Interviewer: The target is a YlbF family regulator from a Lachnospiraceae bacterium: MSSIQKSTEDLIESVKSGAAYRRYRKCEKALKKYPGLSEKLDKLRGDIYRLYDGSNSEELLENTEELQRMYQEMHKIPEVNAYLEAETELILQVRNIYRRLVGEVGIEPPDM

The starting minibinder, our first template, has 82 residues: SDAERLQRYREILDALQEAVDAIPDDNLSERAEGQKEIVSSLILFAQLRVDTGVGASIDEIQRAVQGAAKAARVLRELLAQQ

Modelled complex:
Amino acid sequence: MSSIQKSTEDLIESVKSGAAYRRYRKCEKALKKYPGLSEKLDKLRGDIYRLYDGSNSEELLENTEELQRMYQEMHKIPEVNAYLEAETELILQVRNIYRRLVGEVGIEPPDM
Amino acid sequence: SDAERLQRYREILDALQEAVDAIPDDNLSERAEGQKEIVSSLILFAQLRVDTGVGASIDEIQRAVQGAAKAARVLRELLAQQ
Repeated sequence: MSSIQKSTEDLIESVKSGAAYRRYRKCEKALKKYPGLSEKLDKLRGDIYRLYDGSNSEELLENTEELQRMYQEMHKIPEVNAYLEAETELILQVRNIYRRLVGEVGIEPPDM
Repeated sequence: SDAERLQRYREILDALQEAVDAIPDDNLSERAEGQKEIVSSLILFAQLRVDTGVGASIDEIQRAVQGAAKAARVLRELLAQQ
């Protein structure tokens, strides 16, 4: 195993032992105690991605009201809100690690 | 080039994030509140794809950026109707 490979594995283990990851997994488990709710959230998020992946803007304004209402209502459910907040925090941690690595290594995209 | 495209996508997403962050939280309709949450989610995941490249082709990243932009336009139209 190269020193880079070992350091990568150590970083992964640090992330998984960290507070953001532990909170994410705790919230995930809490949400899964409500299988119907977990499935509804998954379907709703998928529907949102599919809607904005393919539809034109005019159709989107006319057809989005139910998804907007449902997503807003889902955020009011404590277990859902906690899960989504924890997911956001973990995603932000991962993004920061990648951006810090690129910045410190000195790989700069062309300034075009 | 792909690097130039990704940099443009990053700039677009950063601008969208700034615009969404500037929206006051008070007096939003339920529909606008829901749409703001949708836009925030789409921006977040598109930003992750642009920064990391994990699980996404450049074309998939383009569609994710376009989706976030479409969702942001819908939000702006809802706010204009208030």

Where do they meet?

Designer: The binder's second helix lies across a mostly helical site. The target offers nonpolar and aromatic surface at I48, Y49, Y52, Y71 and I91, along with polar groups such as Q68, E87, R95 and R99. All structures and binding effects here come from computed models, not measurements.

Interviewer: In E33Y/L44K, the binder's old glutamate hydrogen-bonds to target Q72, and its leucine rests on target T88, I91 and L92. Tell me plainly whether the pair helps or harms.

Designer: It helps predicted binding, and this mutant becomes the template. Y33 lies against target Q72. K44 still touches target T88 and I91, adding a hydrogen bond to T88 and a salt bridge to E87. Lysine's long stem and charged tip may suit that mixed surface, though neither swap is tested alone.

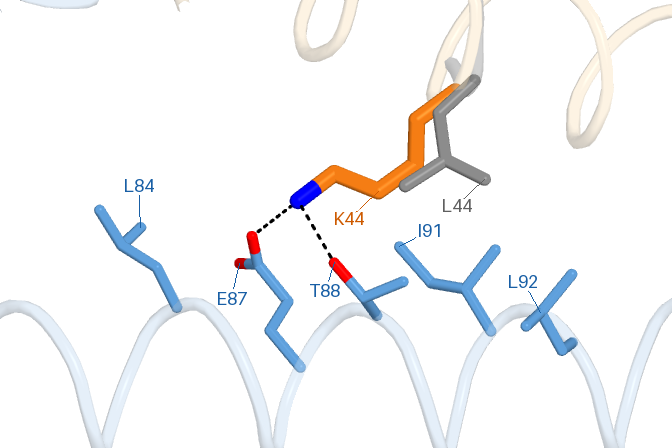
L44K beside target E87, T88 and I91, with the old side chain gray, the new one orange and target residues blue. The close-ups each come from a single predicted structure, whose polar contacts are dashed; the text goes by what most predictions agree on, which may be fewer bonds.

Interviewer: Binder L48 touches target I91 and R95, while binder T52 touches target Y98. Does L48E/T52I compromise binding?

Designer: Yes, severely, in the prediction. The mutant has no reliable placement, so its contacts are unknown. A charge beside target I91 could be costly, but I can't separate the swaps.

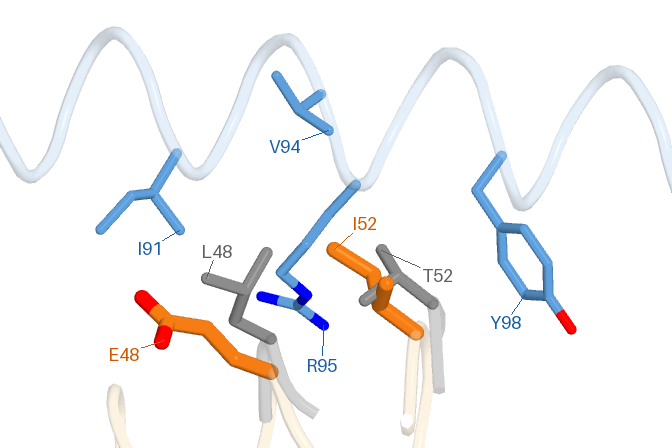
L48E/T52I with target I91, V94, R95 and Y98.

Interviewer: Binder G34 only grazes target Q68, Y71 and Q72. Should G34L bind worse than the template?

Designer: Yes, it's predicted to be far worse, with no dependable bound arrangement. Glycine probably lets the helix approach closely where leucine has no room.

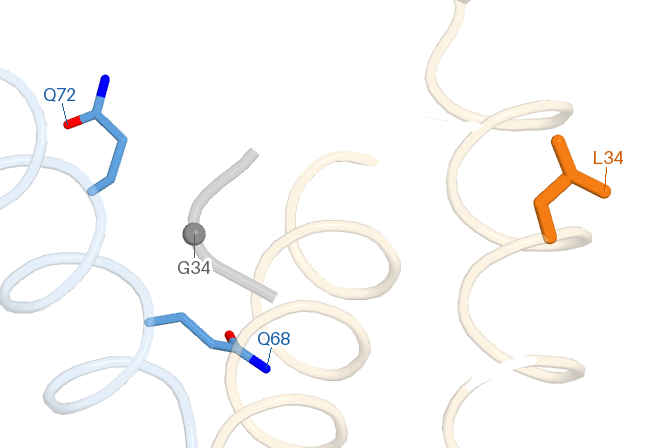
G34L laid onto the earlier design's pose, beside target Q68 and Q72.

Interviewer: On the binder's third helix, L78 leans on target L61. Would L78E hold on more firmly?

Designer: No, less firmly, as modelled. E78 merely brushes target Q68. Binder R31 gains a salt bridge to target E65 but loses its hydrogen bond to Q68. Giving up the contact between leucines may contribute.

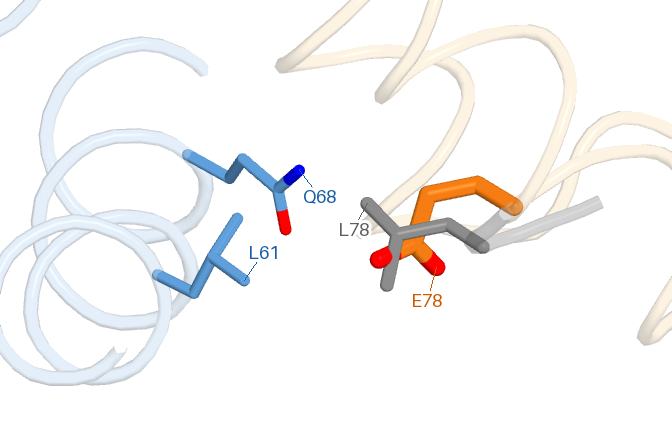
L78E with target L61 and Q68.

Interviewer: Binder E30 touches target R69 and Q72, near the like-charged E73, and binder T52 meets target Y98. With E30Q/T52D, would binding suffer?

Designer: Yes, predicted binding suffers greatly, and no convincing complex emerges. Both mutants that change T52 fare badly, which casts suspicion on that position, but each carries another swap.

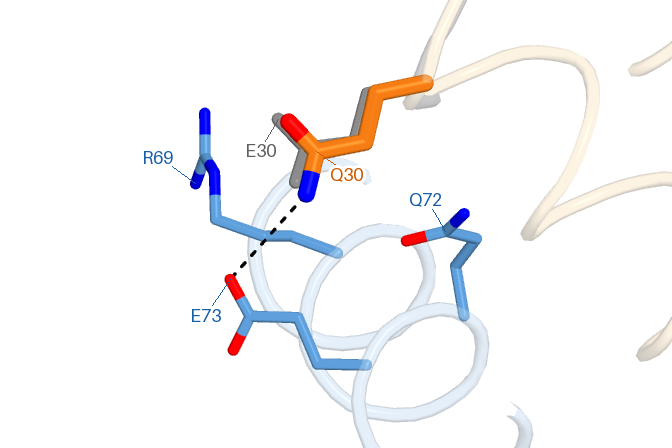
E30Q with target R69, Q72 and E73.

Interviewer: Binder E37 lies against target Y71 and H75. I need something at least as good as the template. Does E37I clear that bar?

Designer: Yes, it's predicted to roughly match the template, which stays. I37 touches the same two residues. Binder S41 gains a hydrogen bond to target Y71, while binder E30 and R31 lose some packing, so the changes may cancel.

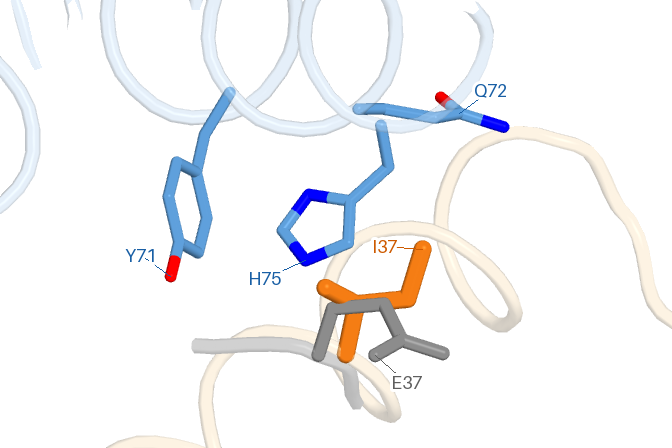
E37I with target Y71, Q72 and H75.

Interviewer: Binder K70 touches target Y52 and L60 and hydrogen-bonds to the backbone of S55. Does K70D help or harm?

Designer: Neither, really, by prediction, so K70 stays. The shorter aspartate loses the hydrogen bond and hardly reaches target Y52 and L60, suggesting that the lysine's contacts add little.

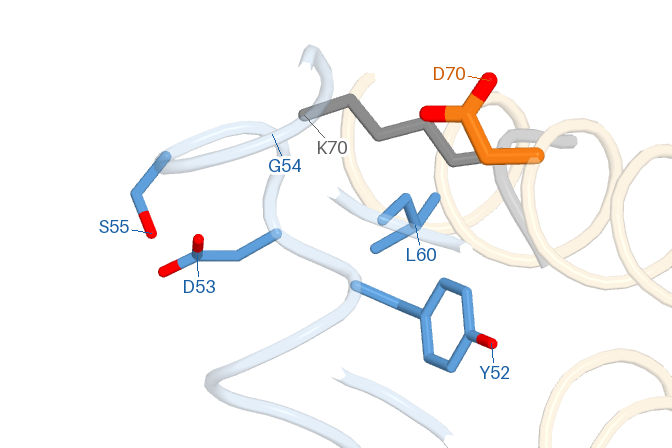
K70D with target Y52, S55 and L60.

Interviewer: Binder S41 hydrogen-bonds to target Y49. Does S41Y compromise binding?

Designer: No, it's a large predicted improvement, and the new template. Y41 nestles against target R45, I48 and Y71 and hydrogen-bonds to the backbone of R45. The ring probably fills space that serine leaves empty, with its hydroxyl anchoring the far end. The gain comes despite binder L48 losing contact with target R95.

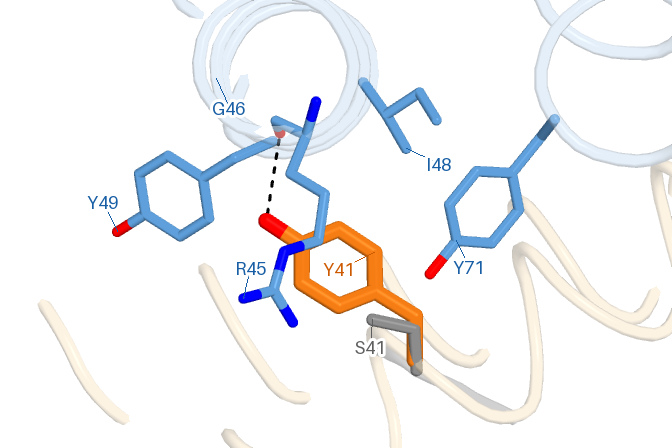
S41Y with target R45, I48, Y49 and Y71.

Interviewer: On the binder's first helix, R10 sits near target R99, another positive charge. Should R10G bind worse?

Designer: Yes, far worse, according to the models. G10 makes no lasting target contact, and binder D51 loses its packing against target R95. The contacts don't explain so large a drop; perhaps glycine destabilizes the helix.

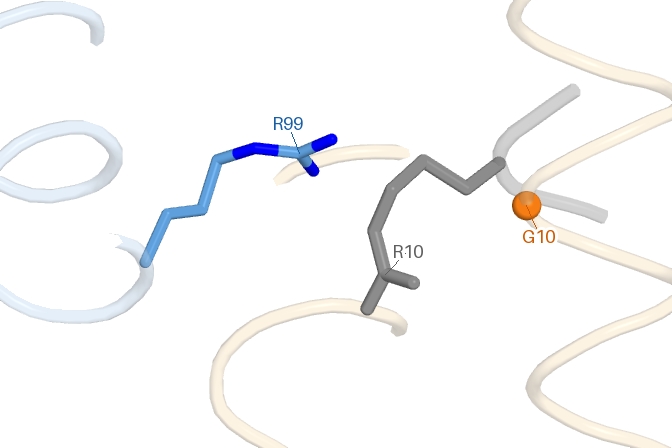
R10G with target R99.

Interviewer: Binder Q35 hydrogen-bonds to target Y52 and Q68, and binder L42 presses against target Y49 and Y52. Would Q35N/L42F hold on more firmly?

Designer: No, it's expected to hold far less firmly, and its position on the target is uncertain. Asparagine may be too short for those bonds, or phenylalanine too bulky beside the tyrosines.

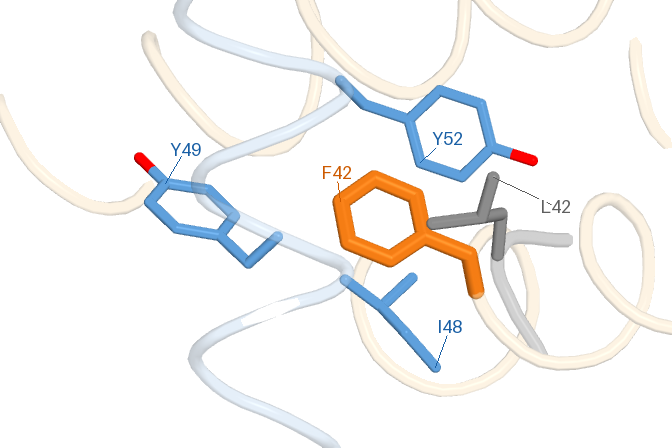
L42F with target I48, Y49 and Y52.

Interviewer: Binder Q7 has no consistent partner on the target. With Q7R, would binding suffer?

Designer: No, predicted binding holds steady, and the template is unchanged. R7 reaches target P109, but that loop contact seems to offer little.

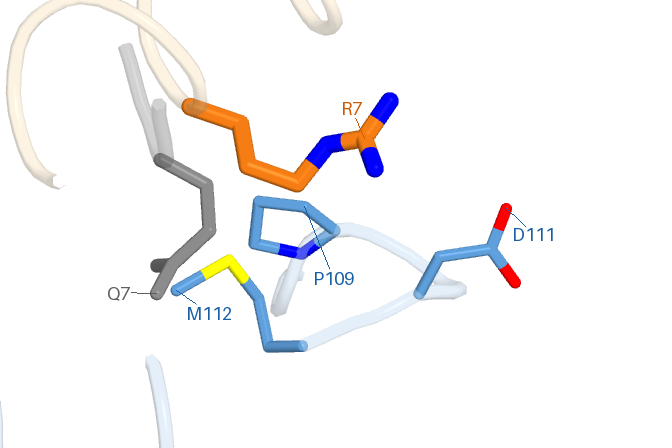
Q7R with target P109, D111 and M112.

Interviewer: In this template, binder E30 forms a salt bridge with target R69 and touches Q72, while binder L78 just skims target Q68. Is E30Y/L78Q at least as good?

Designer: No, it falls far short in the prediction. Y30 still touches target R69 and Q72 and hydrogen-bonds to E73, while Q78 stays at the fringe. The salt bridge goes, as do hydrogen bonds from binder R31 and E37 to target Q68 and H75. Those losses may matter, whichever swap causes them.

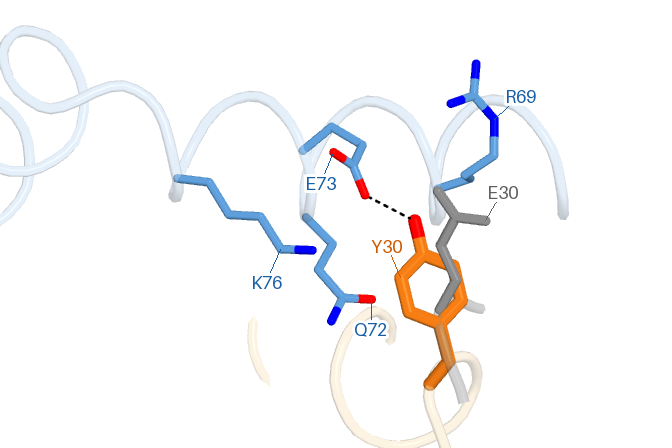
E30Y with target R69, Q72 and E73.

Interviewer: Binder L42 sits on target Y49 and Y52, and binder F45 on target E87 and I91. Does L42G/F45M help or harm?

Designer: It harms predicted binding badly, leaving no trustworthy complex to inspect. Removing leucine's side chain and an aromatic ring together probably strips away central packing, and glycine may also loosen the helix.

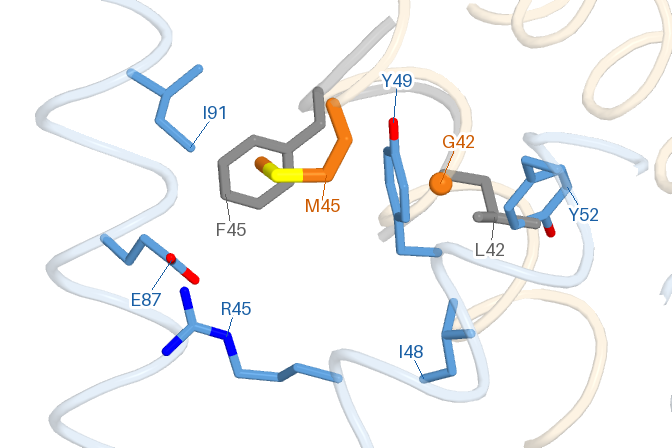
L42G/F45M with target Y49, Y52, E87 and I91.

Interviewer: Binder E37 touches target Y71 and H75, and now hydrogen-bonds to that histidine. Does E37L compromise binding?

Designer: No, it's a predicted improvement, and becomes the template. L37 spans target Y71, Q72 and H75. Binder R31 adds contacts with target T64 and Q68, and binder L42 reaches target I48. Since isoleucine makes no clear difference, being nonpolar seems insufficient. Leucine's shape may fit better, or it may benefit from binder Y41, which the isoleucine mutant lacks.

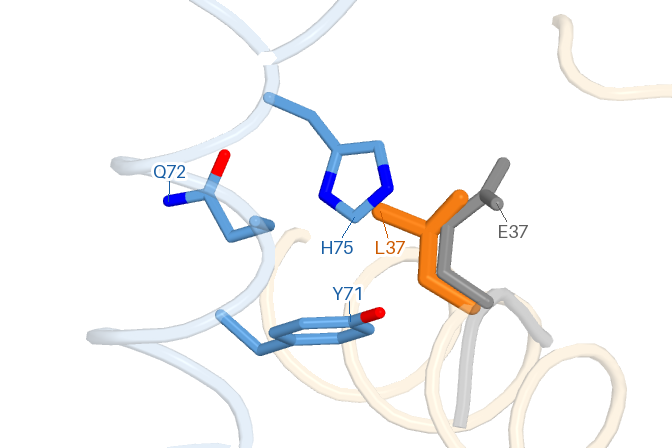
E37L with target Y71, Q72 and H75.

Interviewer: Binder Y33 touches target Q72, and binder Y41 sits among target R45, I48 and Y71. Should Y33F/Y41E bind worse?

Designer: Yes, it's computed to be worse than the template. F33 keeps the contact with target Q72. E41 forms a salt bridge with target R45 and hydrogen bonds to Y49 and Y71, but loses I48 and approaches the negative E87. The polar bonds may not repay the lost ring, though Y33F could contribute.

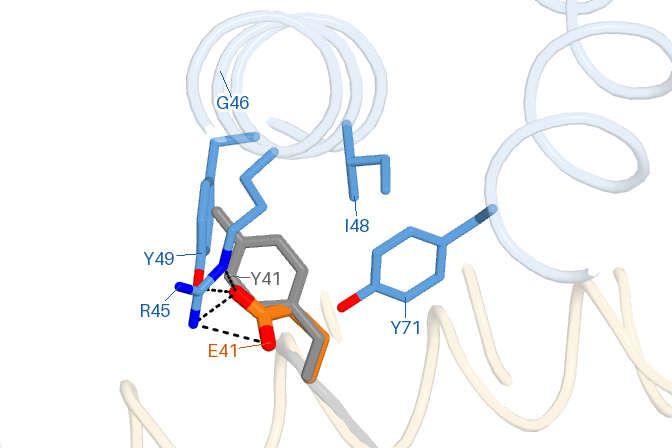
Y41E with target R45, I48, Y49 and Y71.

Interviewer: L37E/Y41N replaces the leucine on target Y71, Q72 and H75, plus that same tyrosine. Would the binder hold on more firmly?

Designer: No, far less firmly, the models suggest. E37 regains its hydrogen bond to target H75 but loses Q72. N41 bonds to target R45 and touches Y71, yet misses I48. Both positions give up packing, which likely explains the drop.

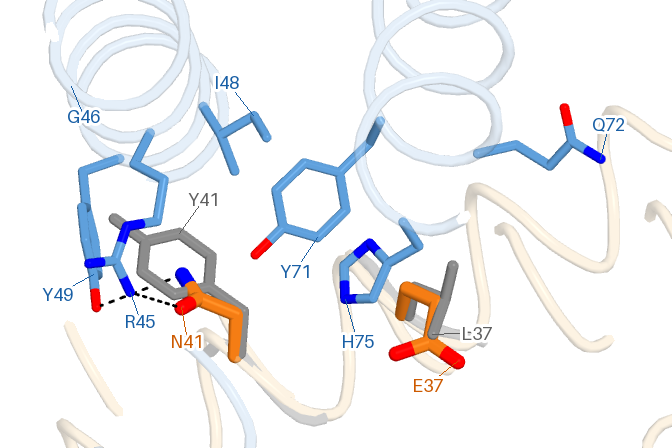
L37E/Y41N with target R45, I48, Y71, Q72 and H75.

Interviewer: Y41R/Q47D changes that tyrosine along with binder Q47, which hydrogen-bonds to target R95. Would binding suffer?

Designer: Yes, the predicted loss is large, despite salt bridges from D47 to target R95 and R99 and from R41 to target E87. R41 also sits close to the positive target R45, and binder K44 loses its own bridge to E87. Repulsion and competition may be responsible, but neither swap is isolated.

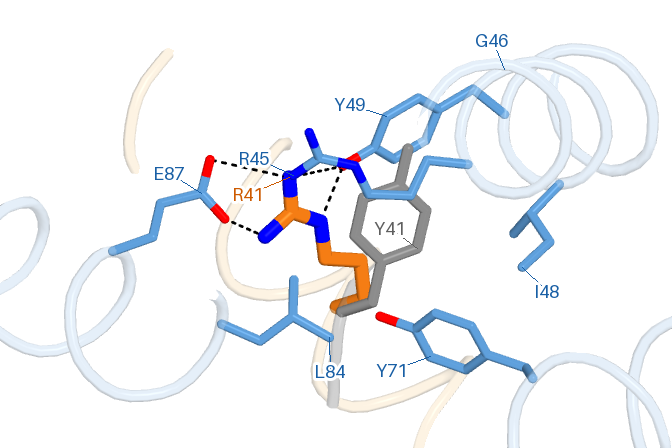
Y41R with target R45, Y49 and E87.

Interviewer: Y41A alone removes the ring that meets target R45, I48 and Y71. Does it measure up to the template?

Designer: No, its predicted binding falls short. A41 touches only target Y71, and binder D51 loses its salt bridge to target R99. This supports the idea that tyrosine's reach matters.

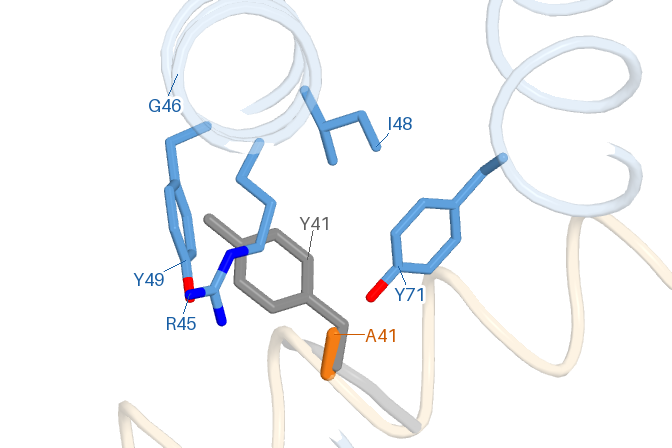
Y41A with target R45, I48 and Y71.

Interviewer: Which design comes out best overall?

Designer: The one carrying E33Y/E37L/S41Y/L44K, predicted to bind far better than the start, with a confidently modelled interface: SDAERLQRYREILDALQEAVDAIPDDNLSERAYGQKLIVSYLIKFAQLRVDTGVGASIDEIQRAVQGAAKAARVLRELLAQQ

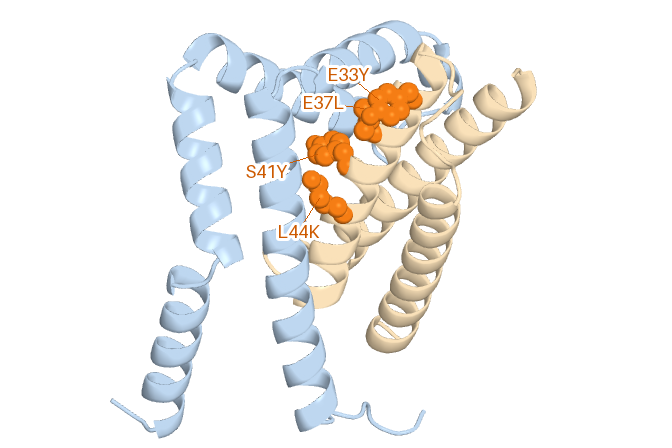
The final complex, with the target pale blue, the binder pale orange and side chains that differ from the start as orange spheres.

Interviewer: So what does this target want from a binder?

Designer: The predictions favor close packing along the binder's second helix. The clearest preferences are tyrosine at 41, reaching target R45, I48 and Y71, and leucine at 37, across target Y71, Q72 and H75. Binder Y33 and K44 are favored as a pair. Binder I38, L42, F45 and L48 supply nonpolar contacts, while R31, Q35, Q47 and D51 supply hydrogen bonds or salt bridges, though none of these is tested singly.

The models also favor keeping the binder's glycine at 34, arginine at 10, leucine at 78 and, less certainly, glutamate at 30 and threonine at 52. They argue against adding bulk where the helix passes closest, introducing glycine into helices, and trading well-fitted packing for extra salt bridges.